The target is a LytTR family transcriptional regulator from Spirosoma validum.

Target sequence: MDTINLPGFSRPILLNDILWLKGEATYTRIYYKDGSYAMVTKPLNYFDQYVVFIRVHRSAIVNSMYVHGIVKDNPRSMKLQLSTGDLIGVSRVYHQLISDMFSSK

Starting minibinder sequence: MIEKILKKIKDDIEDYKKKSKKLKEALKKASGKSFKIALKFFLALGALFLEKIIEHLKELKKEIEKQ

The predicted pose of the binder on its target:
């Protein structure tokens, strides 16, 4: 099982427990699958080194294991739908890429 | 039942082929940050597929051990 050691945590955290990550200034909020969260004194880009973590927005990294699909509310809006039902916005620069990867066509 | 397990494997292979084709096409078009994103999704797809196959192989082993 893949784990990560983070400041402020006495034990390694399982990558599989992390649903998505939100950047908040110089801190990162870790959202777990169970709906709880934790704060860590690492910038969001620290997590780019992990293959399962995919930065799809300036302030959001998703765990690719939990991406179920996409939702388009309108032509200018795209969100990734996570296994929990959470919707995470995708930066416009990635809209065509994400659409190409998840399109049923 | 062995036939049911083999069907699960077949279905997973077909699903992987379909999704993998889309991701490979996306990788050919992508550059810079988009390439990294596409590559990570491609690697995630492969990892998830392997996990499913391994689980089916464990099921198959259990079925054989009953005989």
């Amino acid at each position: 099982m893949d784990t990560i050691n983070l400041p402020g945590f006495s034990r390694p955290i399982l990558l599989n427990d992390i649903l998505w990550l939100k950047g908040e200034a110089t801190y990162t909020r870790i959202y777990y699958k169970d709906g709880s969260y934790a704060m860590v004194t690492k910038p969001l880009n620290y997590f780019d080194q992990y293959v399962v973590f995919i930065r799809v927005h300036r302030s959001a990294i998703v765990n690719s294991m939990y991406v179920h699909g996409i939702v388009k509310d309108n032509p200018r809006s795209m969100k990734l739908q996570l296994s929990t039902g959470d919707l995470i916005g995708v930066s416009r620069v990635y809209h065509q890429l994400i659409s190409d990867m998840f399109s049923s066509k | 039942m062995i036939e049911k397990i083999l069907k699960k494997i077949k279905d997973d292979i077909e699903d992987y082929k379909k999704k993998s084709k889309k991701l490979k096409e996306a990788l050919k078009k992508a550059s810079g940050k988009s390439f990294k994103i596409a590559l990570k999704f491609f690697l995630a797809l492969g990892a998830l597929f392997l996990e499913k196959i391994i689980e089916h192989l464990k099921e198959l082993k259990k079925e054989i051990e009953k005989q």

All structures and binding effects here are a model's predictions, presumably reasonable but never measured.

Round 1 mutates the binder's lysine 22 to histidine. Put simply, it is predicted to stick less tightly. From helix 1, Lys22 hydrogen-bonds to the backbone of target Ser103, while the variant cannot be placed reliably. Histidine may lack the reach, and the starting design remains the reference.

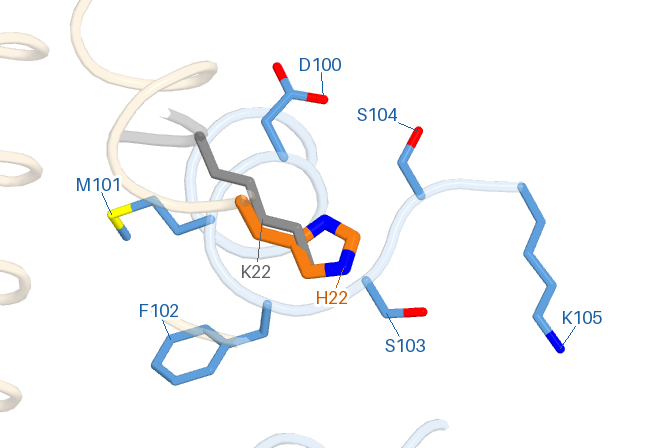
Lysine 22 to histidine near target Asp100 to Lys105, with the old side chain gray, the new one orange and target residues blue. Dashes in these pictures mark polar contacts in a single prediction; the text counts only contacts that most of the models share.

Round 2 modifies the binder through lysine 18 to aspartate, and predicted affinity holds about steady. Lys18, in helix 1, only grazes target Ser104, and Asp18 makes no lasting contact, so little seems to be at stake. The reference stays.

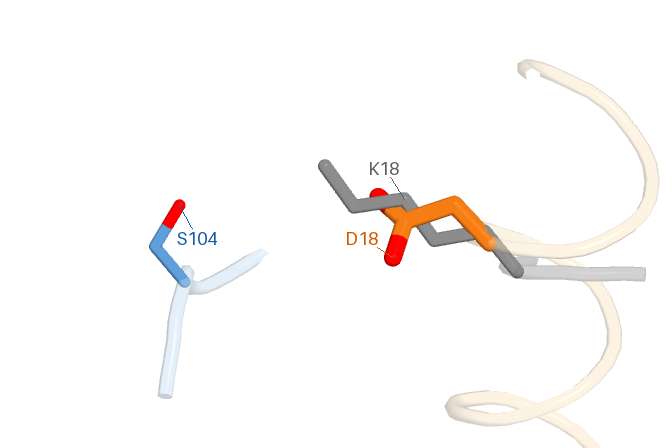
Lysine 18 to aspartate, with target Ser104.

Round 3 pairs lysine 36 to histidine with alanine 38 to glycine, and binding is likely far worse than the reference's. In helix 2, Lys36 brushes target Asp48, and Ala38 brushes target Leu97 and Met101. The variant has no dependable placement. Glycine may weaken the helix, but neither mutation is tested alone.

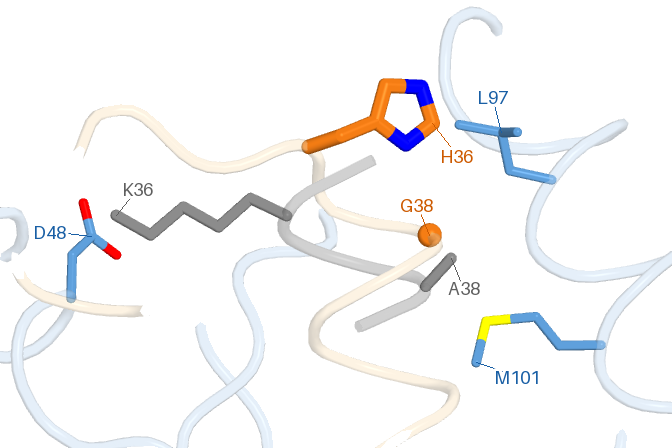
Lysine 36 to histidine and alanine 38 to glycine, with target Asp48, Leu97 and Met101.

In round 4, the binder bearing isoleucine 37 to valine performs much like the reference in prediction. Both side chains rest against target Ile54, Tyr94 and Leu97, so the extra carbon appears dispensable. Ile37 stays.

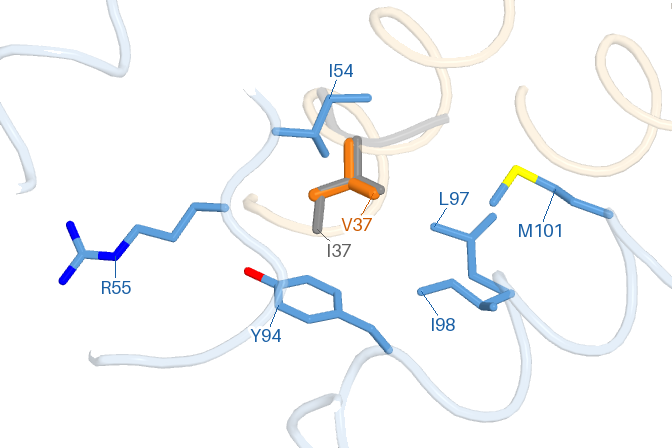
Isoleucine 37 to valine, with target Ile54, Tyr94 and Leu97.

In round 5, the glutamate 51 to lysine change helps predicted binding. Neither residue holds a steady target contact from this spot on helix 2, so contacts do not explain the gain, though longer-range charge attraction might. This variant becomes the reference.

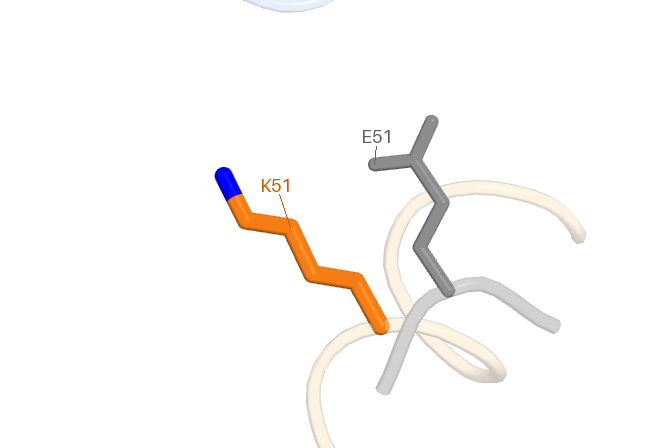
Glutamate 51 to lysine, with no target residue near enough to draw.

Round 6 combines alanine 26 to glutamate with phenylalanine 41 to leucine. With both included, the binder is expected to underperform the reference. Ala26 skims target Leu97 and Met101, while Glu26 leans on Leu97 but brings its charge near the like-charged Asp100. Phe41 nestles among target Ile54, Ser64, Val67, Met101 and Phe102. The binder shifts, and Leu41 meets Ile54, Leu97, Ile98 and Met101 instead. Repulsion, the lost ring or both could be responsible.

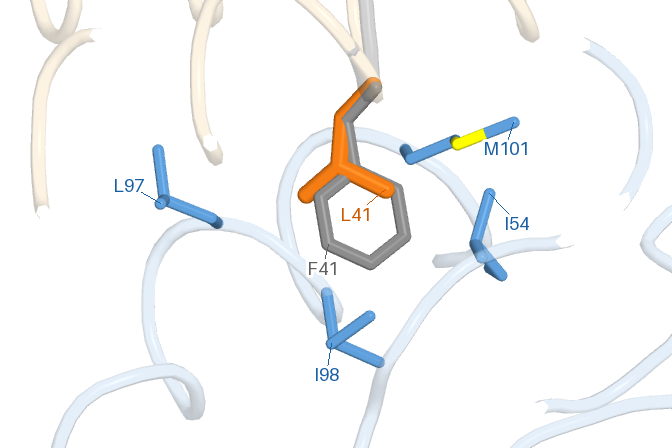
Phenylalanine 41 to leucine, with target Ile54, Leu97, Ile98 and Met101, the old binder overlaid on the new pose.

Round 7 tries phenylalanine 41 to histidine, which makes the modelled binder stick far less tightly. The pose moves, and His41 reaches only target Ile54 and Leu97. A smaller, polar ring probably suits this greasy patch poorly.

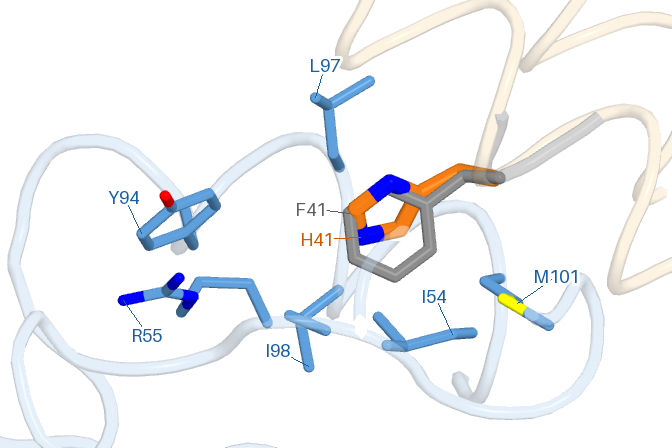
Phenylalanine 41 to histidine, with target Ile54, Leu97 and Met101, the old binder overlaid on the new pose.

Round 8 introduces lysine 33 to glutamate in helix 2, and computed affinity falls. Both residues lie against target Tyr94, although binder Phe41 loses its touch on target Ser64. The aromatic ring may prefer a positive neighbor, but the contacts settle little.

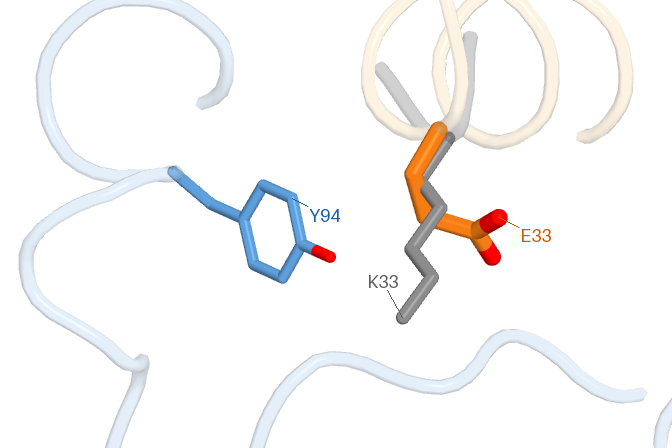
Lysine 33 to glutamate, with target Tyr94.

Round 9 joins leucine 23 to alanine with phenylalanine 41 to isoleucine, and binding is likely much poorer than the reference's. Leu23 and Phe41 press on target Met101 from different helices, and no trustworthy arrangement emerges without them. Shrinking both plausibly removes too much hydrophobic surface, though their shares are unknown.

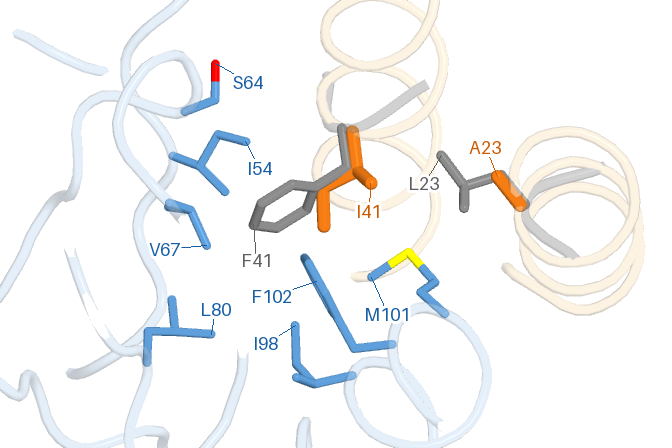
Leucine 23 to alanine and phenylalanine 41 to isoleucine, overlaid on the earlier pose with target Ile54, Met101 and Phe102.

In round 10, the binder bearing lysine 22 to tyrosine falls far short of the reference in prediction. Lys22 here hydrogen-bonds to the backbone of target Ser103 and Ser104, whereas the variant's position is uncertain. A rigid ring seems a poor substitute for a flexible, charged donor.

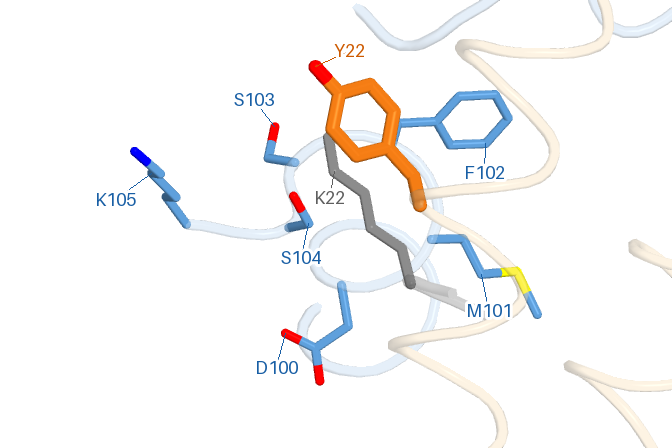
Lysine 22 to tyrosine, with target Asp100 to Lys105.

In round 11, the lysine 40 to aspartate change badly hurts predicted binding. From helix 2, Lys40 hydrogen-bonds to the backbone of target Asp48, Tyr50 and Phe53 while lying along Val51 and Ile54. The model cannot settle the variant. Short, negative aspartate cannot donate those bonds and would probably be repelled by backbone oxygens.

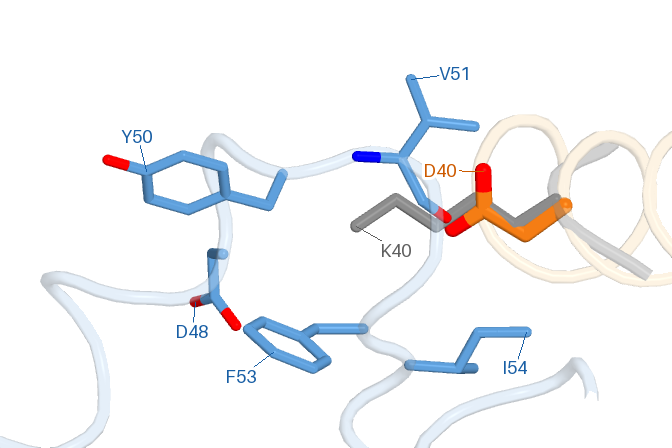
Lysine 40 to aspartate, overlaid on the earlier pose with target Asp48, Tyr50 and Phe53.

Round 12 tests phenylalanine 41 to glutamate. As long as it is included, the binder is expected to trail the reference widely. Phe41's snug fit gives way to an unreliable pose, presumably because burying a charge among target Ile54, Val67 and Phe102 is costly.

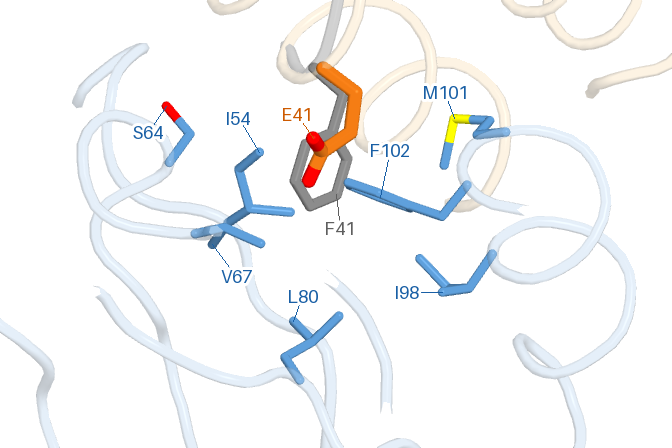
Phenylalanine 41 to glutamate, overlaid on the earlier pose with target Ile54, Val67 and Phe102.

Round 13 combines isoleucine 37 to phenylalanine with leucine 48 to phenylalanine, making the modelled binder hold on far more weakly. Ile37 fits against target Ile54, Tyr94 and Leu97, and Leu48 against target Met65. No convincing complex forms with the two rings, either of which might crowd its site.

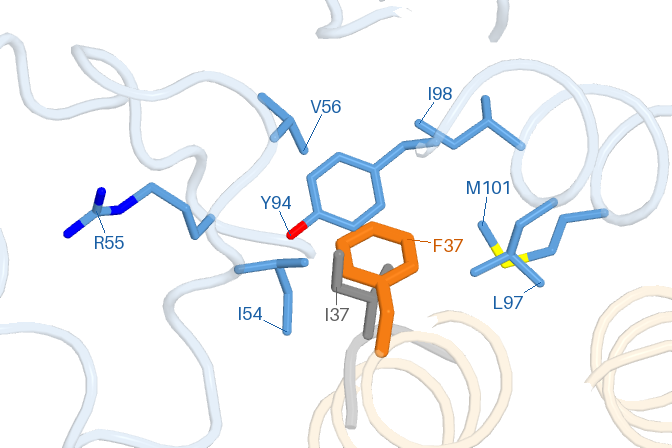
Isoleucine 37 to phenylalanine, with target Ile54, Tyr94 and Leu97.

Round 14 alters the binder through lysine 22 to leucine, and predicted affinity drops steeply. Leucine's side chain cannot bond to the backbone of target Ser103 and Ser104, and the placement becomes doubtful. Like histidine and tyrosine, it lacks the long, charged arm this pose seems to need.

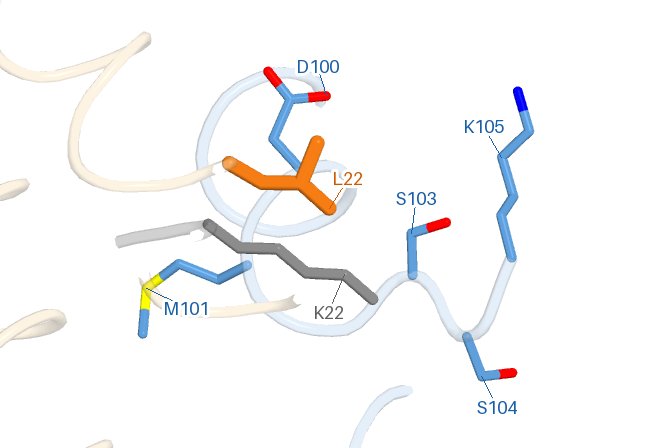
Lysine 22 to leucine, with target Ser103, Ser104 and Lys105.

Round 15 makes alanine 47 to tryptophan, and binding is likely worse than the reference's. Ala47 touches target Met65, while Trp47 meets Asp2, Val51 and Val52. Elsewhere on helix 2, Phe41 trades target Val67 for Val56, and Ala44 trades target Ser64 for Val51. The bulk may unseat the helix.

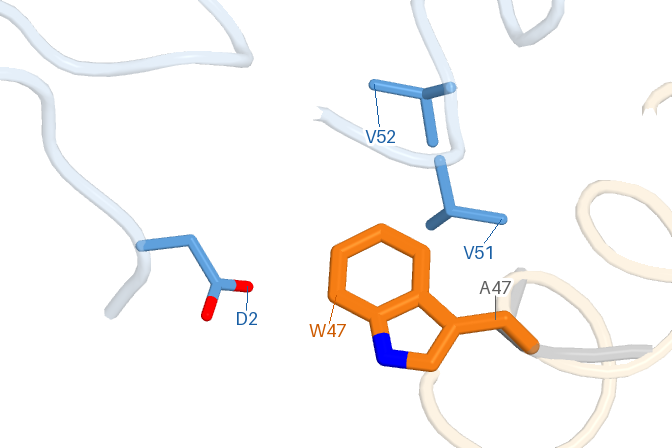
Alanine 47 to tryptophan, with target Asp2, Val51 and Val52, the old binder overlaid on the new pose.

In round 16, the binder bearing alanine 26 to leucine and phenylalanine 41 to asparagine greatly underperforms the reference in prediction. Its position on the target is unclear. Losing Phe41's hydrophobic contacts to a small polar residue fits earlier results, but Leu26 could also contribute.

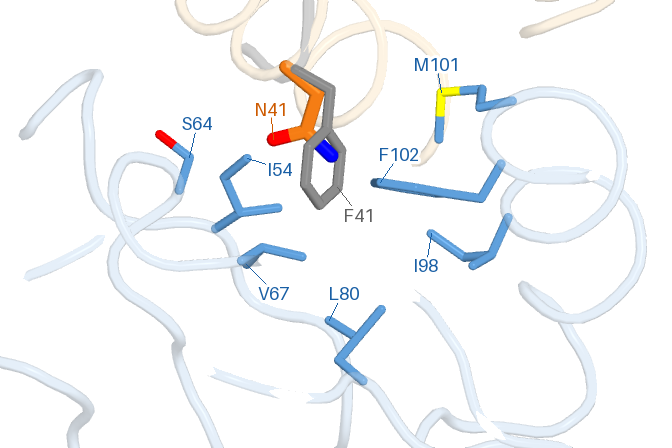
Phenylalanine 41 to asparagine, overlaid on the earlier pose with target Ile54, Met101 and Phe102.

In round 17, the alanine 26 to glutamine change greatly helps predicted binding, and the variant becomes the reference. Gln26 rests on target Leu97, which alanine only skims, and the binder shifts. Its Lys19 gains target Met101, Lys22 swaps the Ser103 bond for contact with Asp100, Leu23 moves from Met101 to Leu97, and Ile37 leaves Ile54. Rounds 6 and 7 shift similarly, so movement alone is not enough. Glutamine probably offers glutamate's reach without repelling Asp100, although Phe41 is also intact this time.

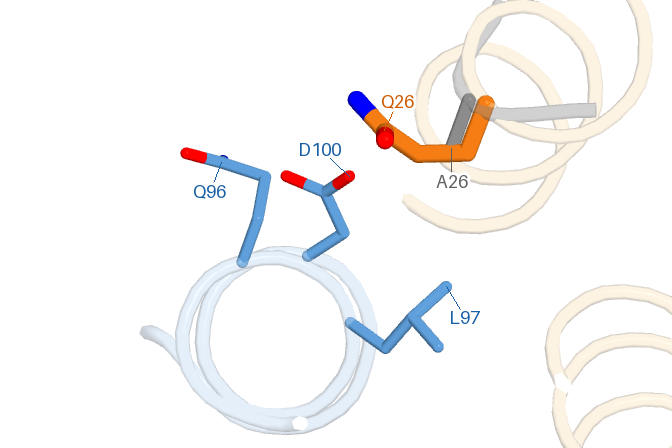
Alanine 26 to glutamine, with target Gln96, Leu97 and Asp100, the old binder overlaid on the new pose.

Round 18 pairs alanine 38 to leucine with alanine 44 to glutamine. With both present, the binder is expected to lag far behind the reference. Ala38 grazes target Leu97 and Ala44 sits against target Met101, but the variant finds no credible fit. One or both sites may lack room.

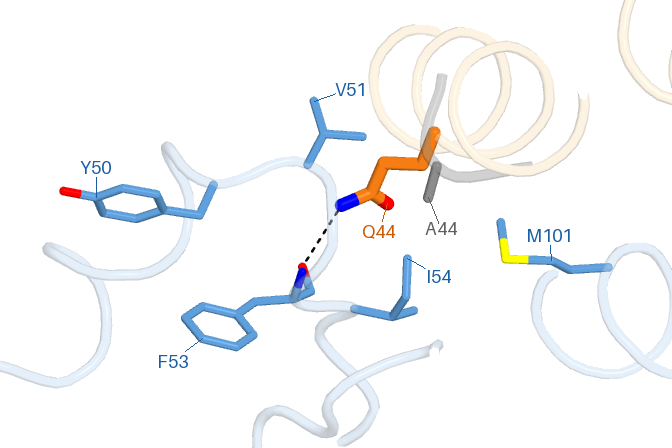
Alanine 44 to glutamine, with target Val51, Ile54 and Met101.

Round 19 combines serine 34 to glutamate with leucine 45 to histidine, and the binder is predicted to stick more tightly. Position 34 has no stable target contact either way, and His45 lies on target Met101 as leucine does. Binder Leu23 regains Met101, while Lys51 gains a salt bridge to target Asp2 and contact with Val52. These may explain the improvement, which cannot be assigned to either mutation. Both are kept.

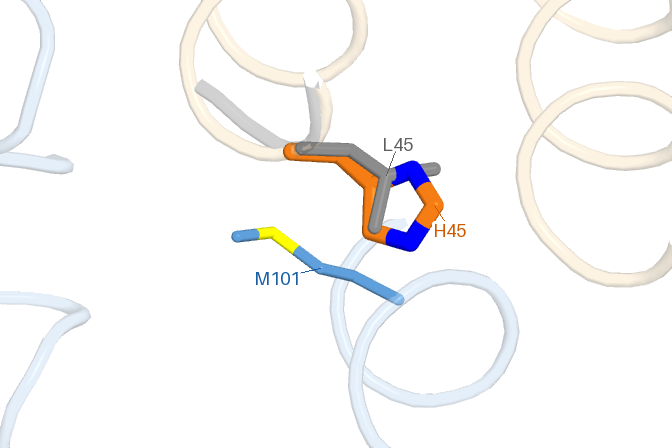
Leucine 45 to histidine, with target Met101.

The best design carries Gln26, Glu34, His45 and Lys51. Its interface is confidently modelled, and it is predicted to bind far better than the starting design.

Final sequence: MIEKILKKIKDDIEDYKKKSKKLKEQLKKASGKEFKIALKFFLAHGALFLKKIIEHLKELKKEIEKQ

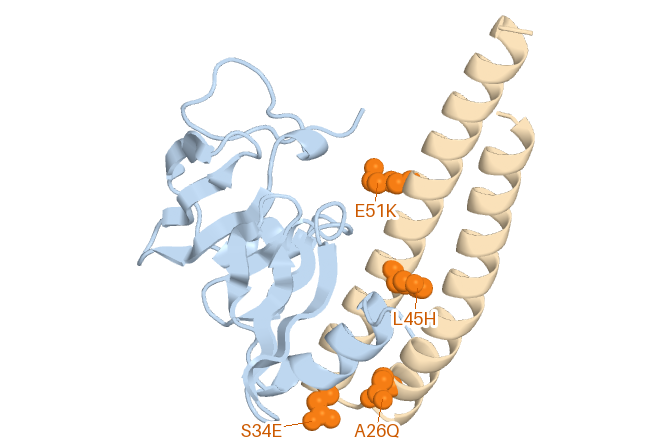
The final complex, with the target pale blue, the binder pale orange and side chains that differ from the start as orange spheres.

The predictions favor a hydrophobic center, with phenylalanine at binder position 41 against target Ile54, Tyr94, Leu97 and Ile98. Around it, binder Leu23 covers target Leu97 and Met101, His45 meets Met101, Leu48 meets Met65, and isoleucine or valine serves at 37. Position 26 does best with neutral glutamine beside target Gln96 and Leu97.

They also favor lysines around that center. Binder Lys40 bonds to the backbone of target Asp48, Tyr50 and Phe53, Lys51 pairs with target Asp2, and Lys18 and Lys19 reach the backbone of the target's tail. Lysine is also preferred at 22 and 33, though both are tested only before the pose changes.

The predictions disfavor polar or charged replacements at 41, acids at 33 and 40, and tryptophan at 47. Paired mutations suggest, less firmly, avoiding an acid at 26, glycine at 38 and extra bulk at 37, 38, 44 and 48.